Residue replacements in a minibinder against UPF0102 protein GCM10011342_25150

The target was UPF0102 protein GCM10011342_25150 from Alphaproteobacteria.

Target sequence: MPARLTRQQAERRGRLAESIAALLLRLKGYRILAMRYKARGGEVDIVASRAGILVFVEVKARASHEAGITAVTAQARQRIAVAAERFISHKRLHPVPACRYDLITVRHLTPRHHKNAWRAGD

Starting binder: QENARSSSREARLRRRVQRALRILRPILRRHGNSGGDDIADFFAAFQADDDDFDEDLQRLVREVLREAA

Predicted complex (target, then binder):
Amino acid sequence: MPARLTRQQAERRGRLAESIAALLLRLKGYRILAMRYKARGGEVDIVASRAGILVFVEVKARASHEAGITAVTAQARQRIAVAAERFISHKRLHPVPACRYDLITVRHLTPRHHKNAWRAGD
Amino acid sequence: QENARSSSREARLRRRVQRALRILRPILRRHGNSGGDDIADFFAAFQADDDDFDEDLQRLVREVLREAA
Repeated sequence: MPARLTRQQAERRGRLAESIAALLLRLKGYRILAMRYKARGGEVDIVASRAGILVFVEVKARASHEAGITAVTAQARQRIAVAAERFISHKRLHPVPACRYDLITVRHLTPRHHKNAWRAGD
Repeated sequence: QENARSSSREARLRRRVQRALRILRPILRRHGNSGGDDIADFFAAFQADDDDFDEDLQRLVREVLREAA
């Protein structure tokens, strides 16, 4: 059952990549507020904050950083935006903080942090 | 070295780097080479315009890696 093994391998790679991304963020002084945040209609890999900015981070593990960048689809961006709105509402954040959407691509074990990788509504 | 303890910011940065190394080493042992090249590659992912990874943090990373060798 090759498809089953491939799917399992992809899941393990994704979880490892998320751990590496979270470690990079912590090293940079970000506070991790949530991992694998799920809400109705949306999801995002990491919610973090630093210097008063709320950051929603997607993580992509690919053979190259360029492939990771192109892996973020419009549908994924829309779901992340929904998750962001629900996170802010659920935590009753007032006034609404400045927000940023970041991408962390992981090639092998090496992360690359792409700040402000897209904007809401892109 | 004796001035590293006079700054509470430097102390916090150092602890942050040391904690990151404690977490990173088991990951690299299981999934990569256990040599310093893998650790150096992780930290060399710094981008030129990344203001989150400034000169102070880079210096402290080098110091902690040297002490751990």

All structures and binding outcomes here were computed by prediction, and none was measured.

Trial 1 was R16V/A20R, in binder helix 1. R16 had packed against target L27 and hydrogen-bonded to its backbone, and A20 had rested on target L23. The pair was expected to lower affinity sharply relative to the parent, the best design so far. No reliable pose emerged. Valine cannot make that side-chain hydrogen bond, and arginine may have crowded the leucine, but the effects were not separated.

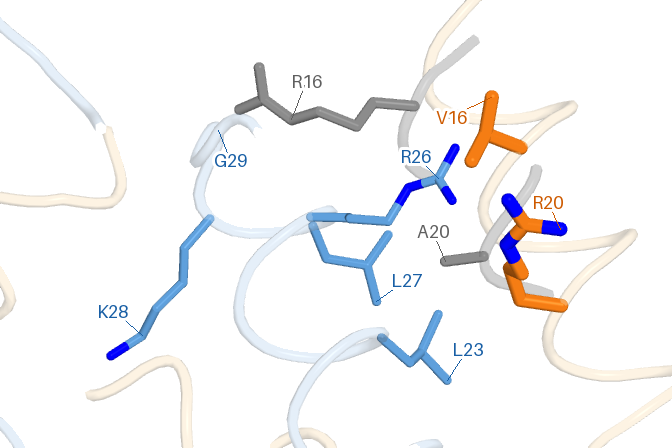
R16V and A20R near target L23, R26, L27 and K28, with old side chains gray, new ones orange and target residues blue. The close-ups each come from a single predicted structure, whose polar contacts are dashed; the text counts only contacts that most of the models share.

Trial 2 was R16S/F43P/D51G. R16 and helix 2 residue F43 had both touched target L27, while loop residue D51 had paired with target K115. The variant was predicted to bind far more loosely, again without a dependable pose. Shortening the arginine, putting proline in a helix and removing a charge could each have contributed.

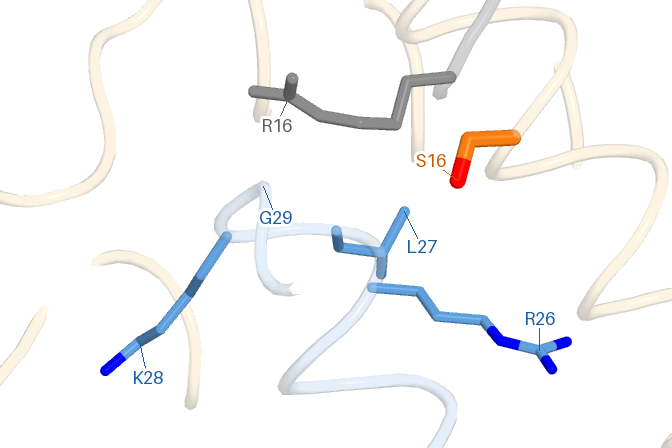
R16S near target R26, L27, K28 and G29.

Trial 3 was D41E, in helix 2, where the aspartate had grazed target T110. The predicted call was no real difference, and the parent stayed. The longer glutamate hydrogen-bonded to T110, perhaps gaining little because water competes for such bonds.

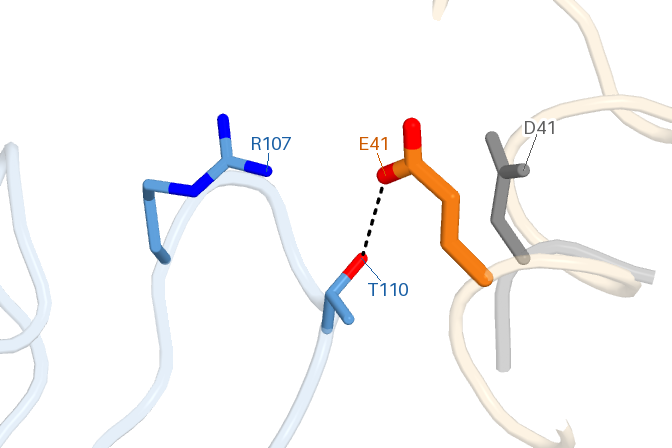
D41E beside target R107 and T110.

Trial 4 was L60F, at a helix 3 position with no lasting target contact. What it did, in the prediction, was reduce binding. Phenylalanine made no lasting contact either, so its bulk may have disturbed the binder's own packing.

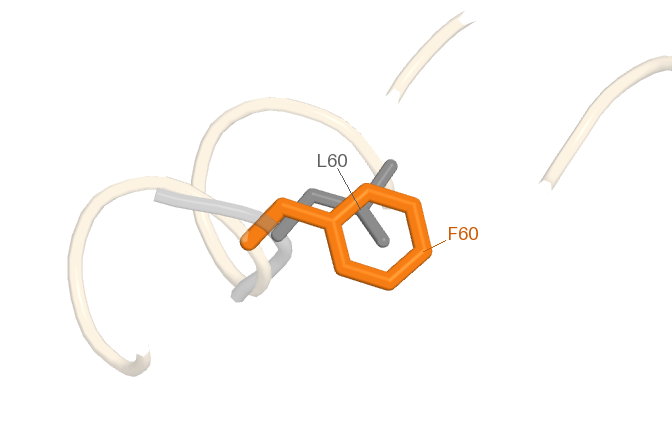
L60F, with no target residue close enough to draw.

Trial 5 was A45H, in helix 2, where alanine had brushed target T110 and P111. With this replacement, the binder was predicted to hold about as strongly as before, and the parent was retained. Histidine lay against T110 and hydrogen-bonded to target R112, and binder V17 reached target L27, all without evident benefit.

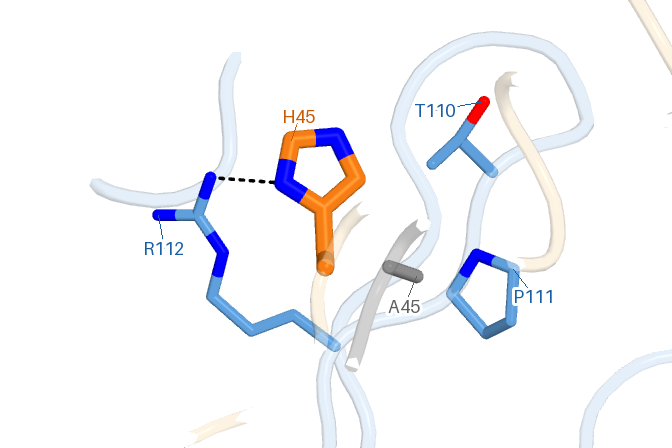
A45H beside target T110, P111 and R112.

Trial 6 was I23E/N33F. I23, in helix 1, had packed against target L23, and loop residue N33 had no regular partner. The variant was a much stronger predicted binder and became the parent. E23 kept the leucine contact and added a salt bridge to target R26, while F33 settled against target L16, H108 and L109. Binder V17, I27 and D38 also gained contacts. Both the charge pairing and the covering of exposed leucines plausibly helped, in unknown shares.

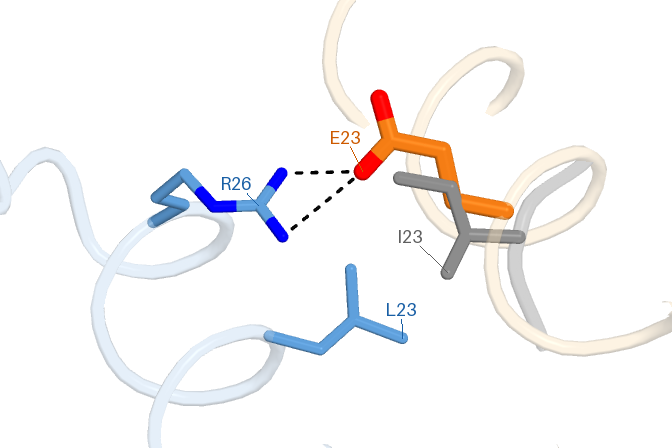
I23E beside target L23 and R26.

Trial 7 was A44Y/D50Q. A44, in helix 2, had skimmed target T110, and loop residue D50 had formed a salt bridge with target K28. The pair was expected to cut affinity severely. Neither new residue held a contact, binder D51 lost its bridge to target K115, and D52 lost its hydrogen bond to target Y30. Removing a charge may have loosened this acidic loop, although the tyrosine could also have been responsible.

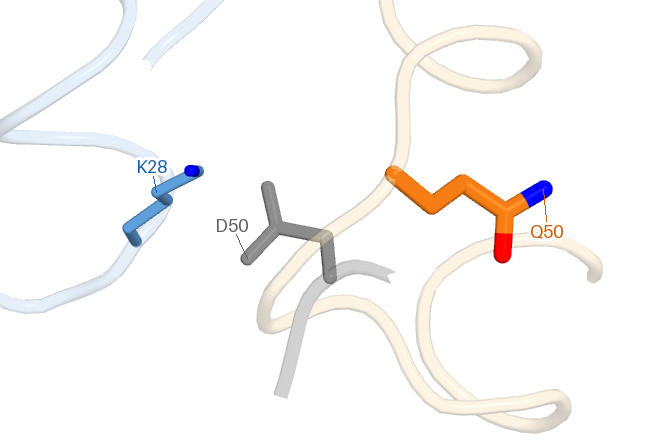
D50Q near target K28.

Trial 8 was A45G, where the parent's alanine had sat against target P111. This variant was predicted to bind more tightly and was carried forward. Glycine only brushed target T110 and P111, and binder D52 stopped packing against target K115, so the contacts did not explain the gain. Extra backbone freedom near the end of helix 2 was one possibility.

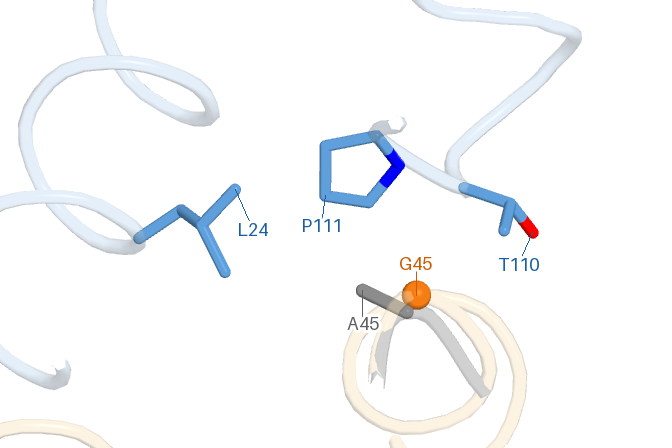
A45G near target L24, T110 and P111.

Trial 9 was V17M/E23N, in helix 1. V17 had touched target L27, and E23 had engaged target L23 and R26. The predicted call was far worse. Methionine still met L27, but the shorter, neutral asparagine lost the salt bridge and hardly reached L23. That made position 23 the likelier cause, though it was not tested alone.

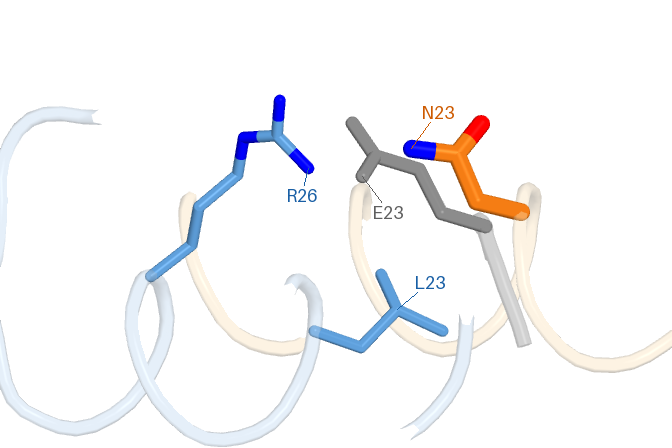
E23N beside target L23 and R26.

Trial 10 was R16W/F33N. R16 had held target L27 by packing and a backbone hydrogen bond, and F33 had covered target H108 and L109. Together they greatly reduced modelled binding. Tryptophan kept both interactions with L27, but asparagine only grazed target L16 and L109. Contacts shifted elsewhere too, with binder V17 and F43 leaving target L27. Losing the ring at 33 probably mattered, although tryptophan's bulk may also have displaced the binder.

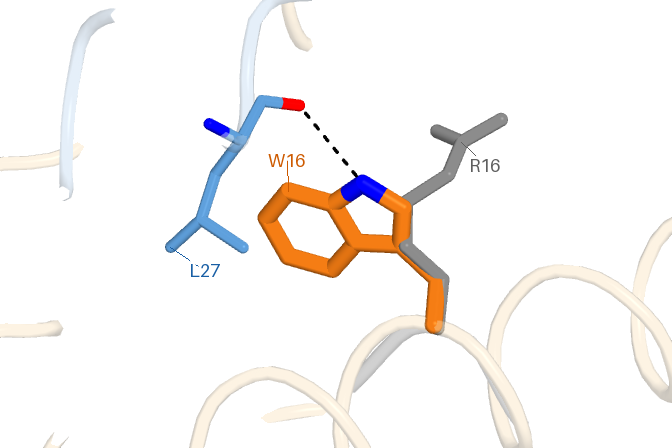
R16W beside target L27, with the old binder laid onto the new pose.

Trial 11 was H31F/D49L/V61I. H31, in helix 1, had packed against target R12 and L16, whereas D49 in the loop and V61 in helix 3 had no steady partners. So edited, the binder was predicted to bind more strongly, and it became the parent. F31 added target R15 to the histidine's contacts, L49 stayed clear of the target, and I61 just reached target L27. Binder F33 regained target L16, and D51 formed a backbone hydrogen bond with target R50, while the bridges from D50 to target K28 and D52 to target R50 disappeared. A less polar ring may have suited the leucine and arginine stems, but no replacement was isolated.

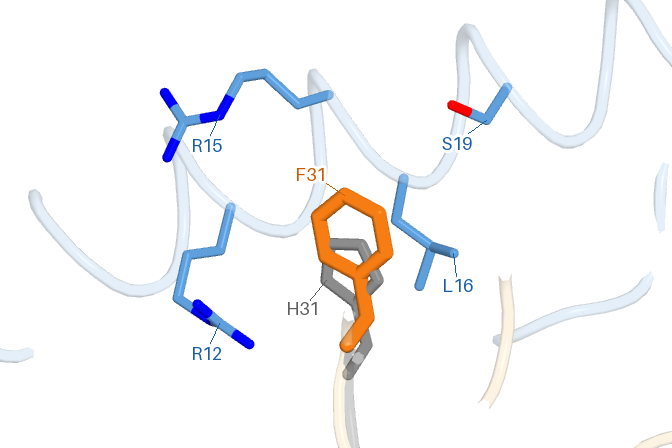
H31F beside target R12, R15, L16 and S19.

Trial 12 was A44S, at the alanine bordering target T110. The variant was a weaker predicted binder than the parent. Serine touched T110 just as lightly, and the acidic loop recovered those two salt bridges while losing the D51 backbone bond. The cause was unclear, though serine generally supports a helix less well than alanine.

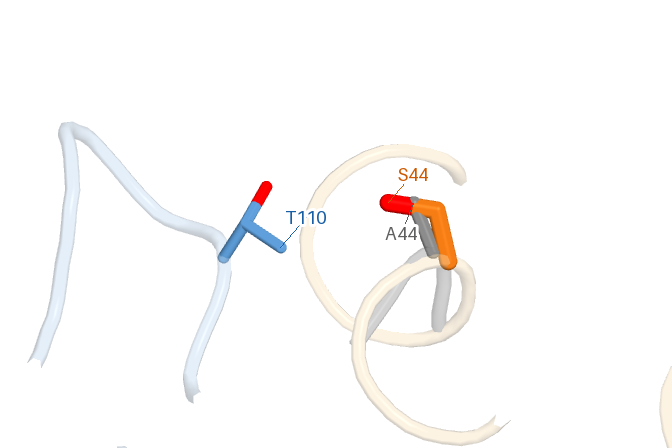
A44S beside target T110.

Trial 13 was F46V, in the loop after helix 2, where the ring had spanned target L24, L27 and K28. It was expected to lower affinity. Valine kept both leucines but missed K28, and binder V17 lost target L27. The smaller side chain probably filled this hydrophobic patch less completely.

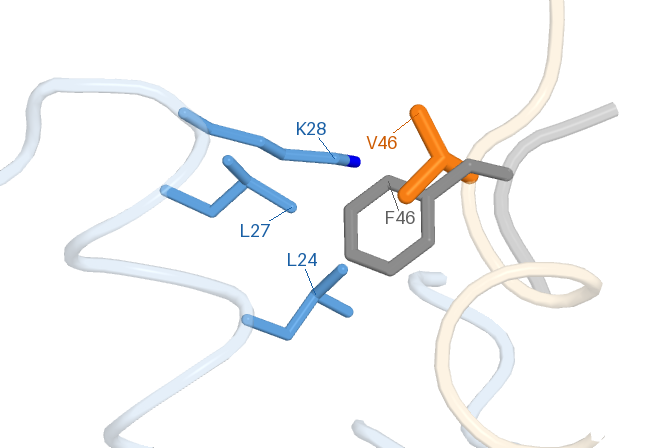
F46V beside target L24, L27 and K28.

Trial 14 was F31M/F46L. F31 had lain against target R12, R15 and L16, and F46 against target L24, L27 and K28. Predicted binding was much looser. M31 touched target L16 and I20 but neither arginine, and L46 kept only target L24. Binder F33 and F42 also each lost a leucine contact. Hydrophobicity alone seemed insufficient without the broad rings, although the pair's effects could not be divided.

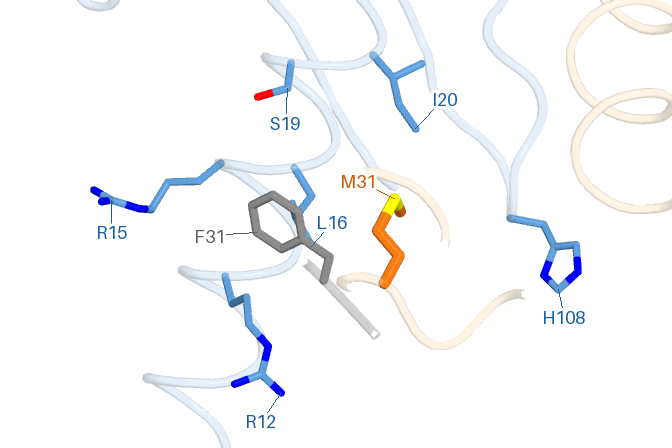
F31M near target R12, R15, L16, S19, I20 and H108.

Trial 15 was S6K/A11K/F53L. S6 and A11, near the binder's N-terminus, had no regular target contact, and loop residue F53 had brushed target K28. The predicted call was much worse. None of the new residues held a contact, and binder D50 traded target K115 for K28. Direct contacts explained little. F53 may have braced the loop, or added positive charge may have suited this basic target poorly.

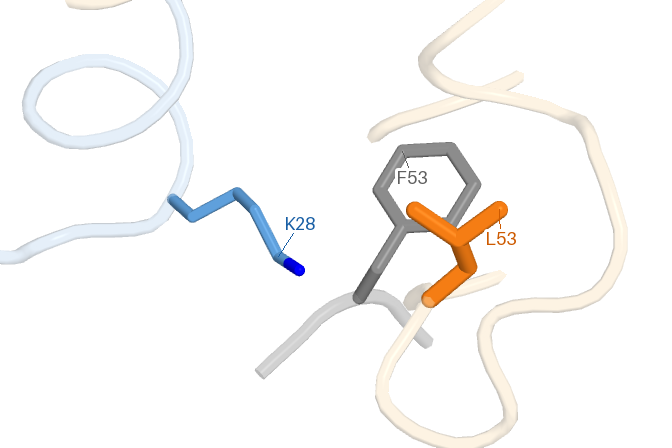
F53L near target K28.

Trial 16 was V64Y, at a helix 3 position without a steady target partner. Its computed effect was to reduce binding greatly. Tyrosine found no partner either, and the only contact lost was the backbone bond from binder D51 to target R50. As at position 60, a large ring may have strained the binder's fold.

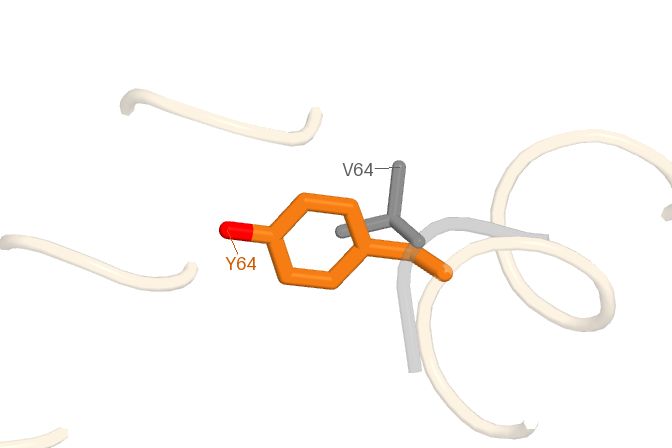
V64Y, with no target residue near enough to show.

Trial 17 was L57V, in helix 3, where leucine had lightly touched target L27. With it, the binder was predicted to bind far less strongly. Valine lost that touch, binder F46 left target K28, and the acidic loop changed partners. Shorter and less helix-friendly, valine may have undermined the support behind the interface.

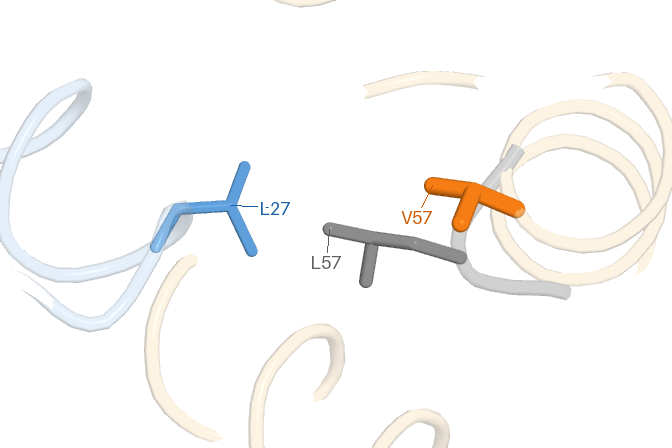
L57V near target L27.

The best design came from trial 11. It carried I23E/H31F/N33F/A45G/D49L/V61I, had a confidently modelled interface, and was predicted to bind far better than the starting binder.

Final binder: QENARSSSREARLRRRVQRALRELRPILRRFGFSGGDDIADFFAGFQALDDDFDEDLQRLIREVLREAA

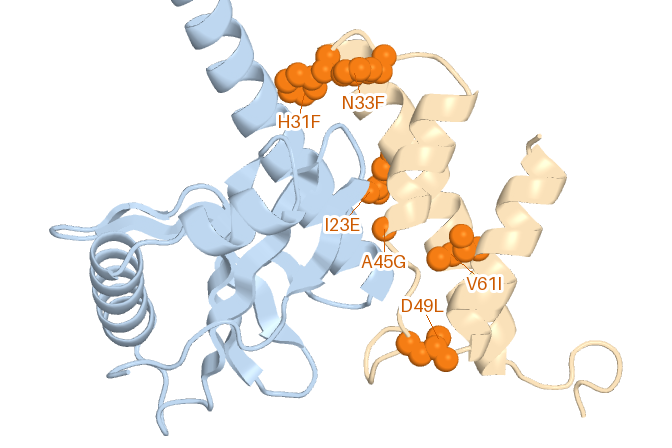
The final complex, with the target pale blue, the binder pale orange and side chains that differ from the start as orange spheres.

Overall, the predictions favored broad hydrophobic cover of the target's exposed leucines. Binder F31 and F33 covered target L16 and L109, while F42, F43 and F46 lay across target I20, L23, L24 and L27, joined by V17, A20 and L24 from binder helix 1. Around this patch, the favored design had R16 bonding to the backbone of target L27, E23 pairing with target R26, and D50, D51 and D52 facing target K28, R50 and K115. Several of these preferences rested on combined replacements. Glycine was favored at binder position 45 and alanine at 44, while extra hydrogen bonds from 41 or 45 brought no predicted gain.

The predictions argued against shrinking the binder's interface rings, neutralizing E23 or D50, shortening L57, and placing aromatics at 60 or 64, where side chains probably mattered through the binder's own fold.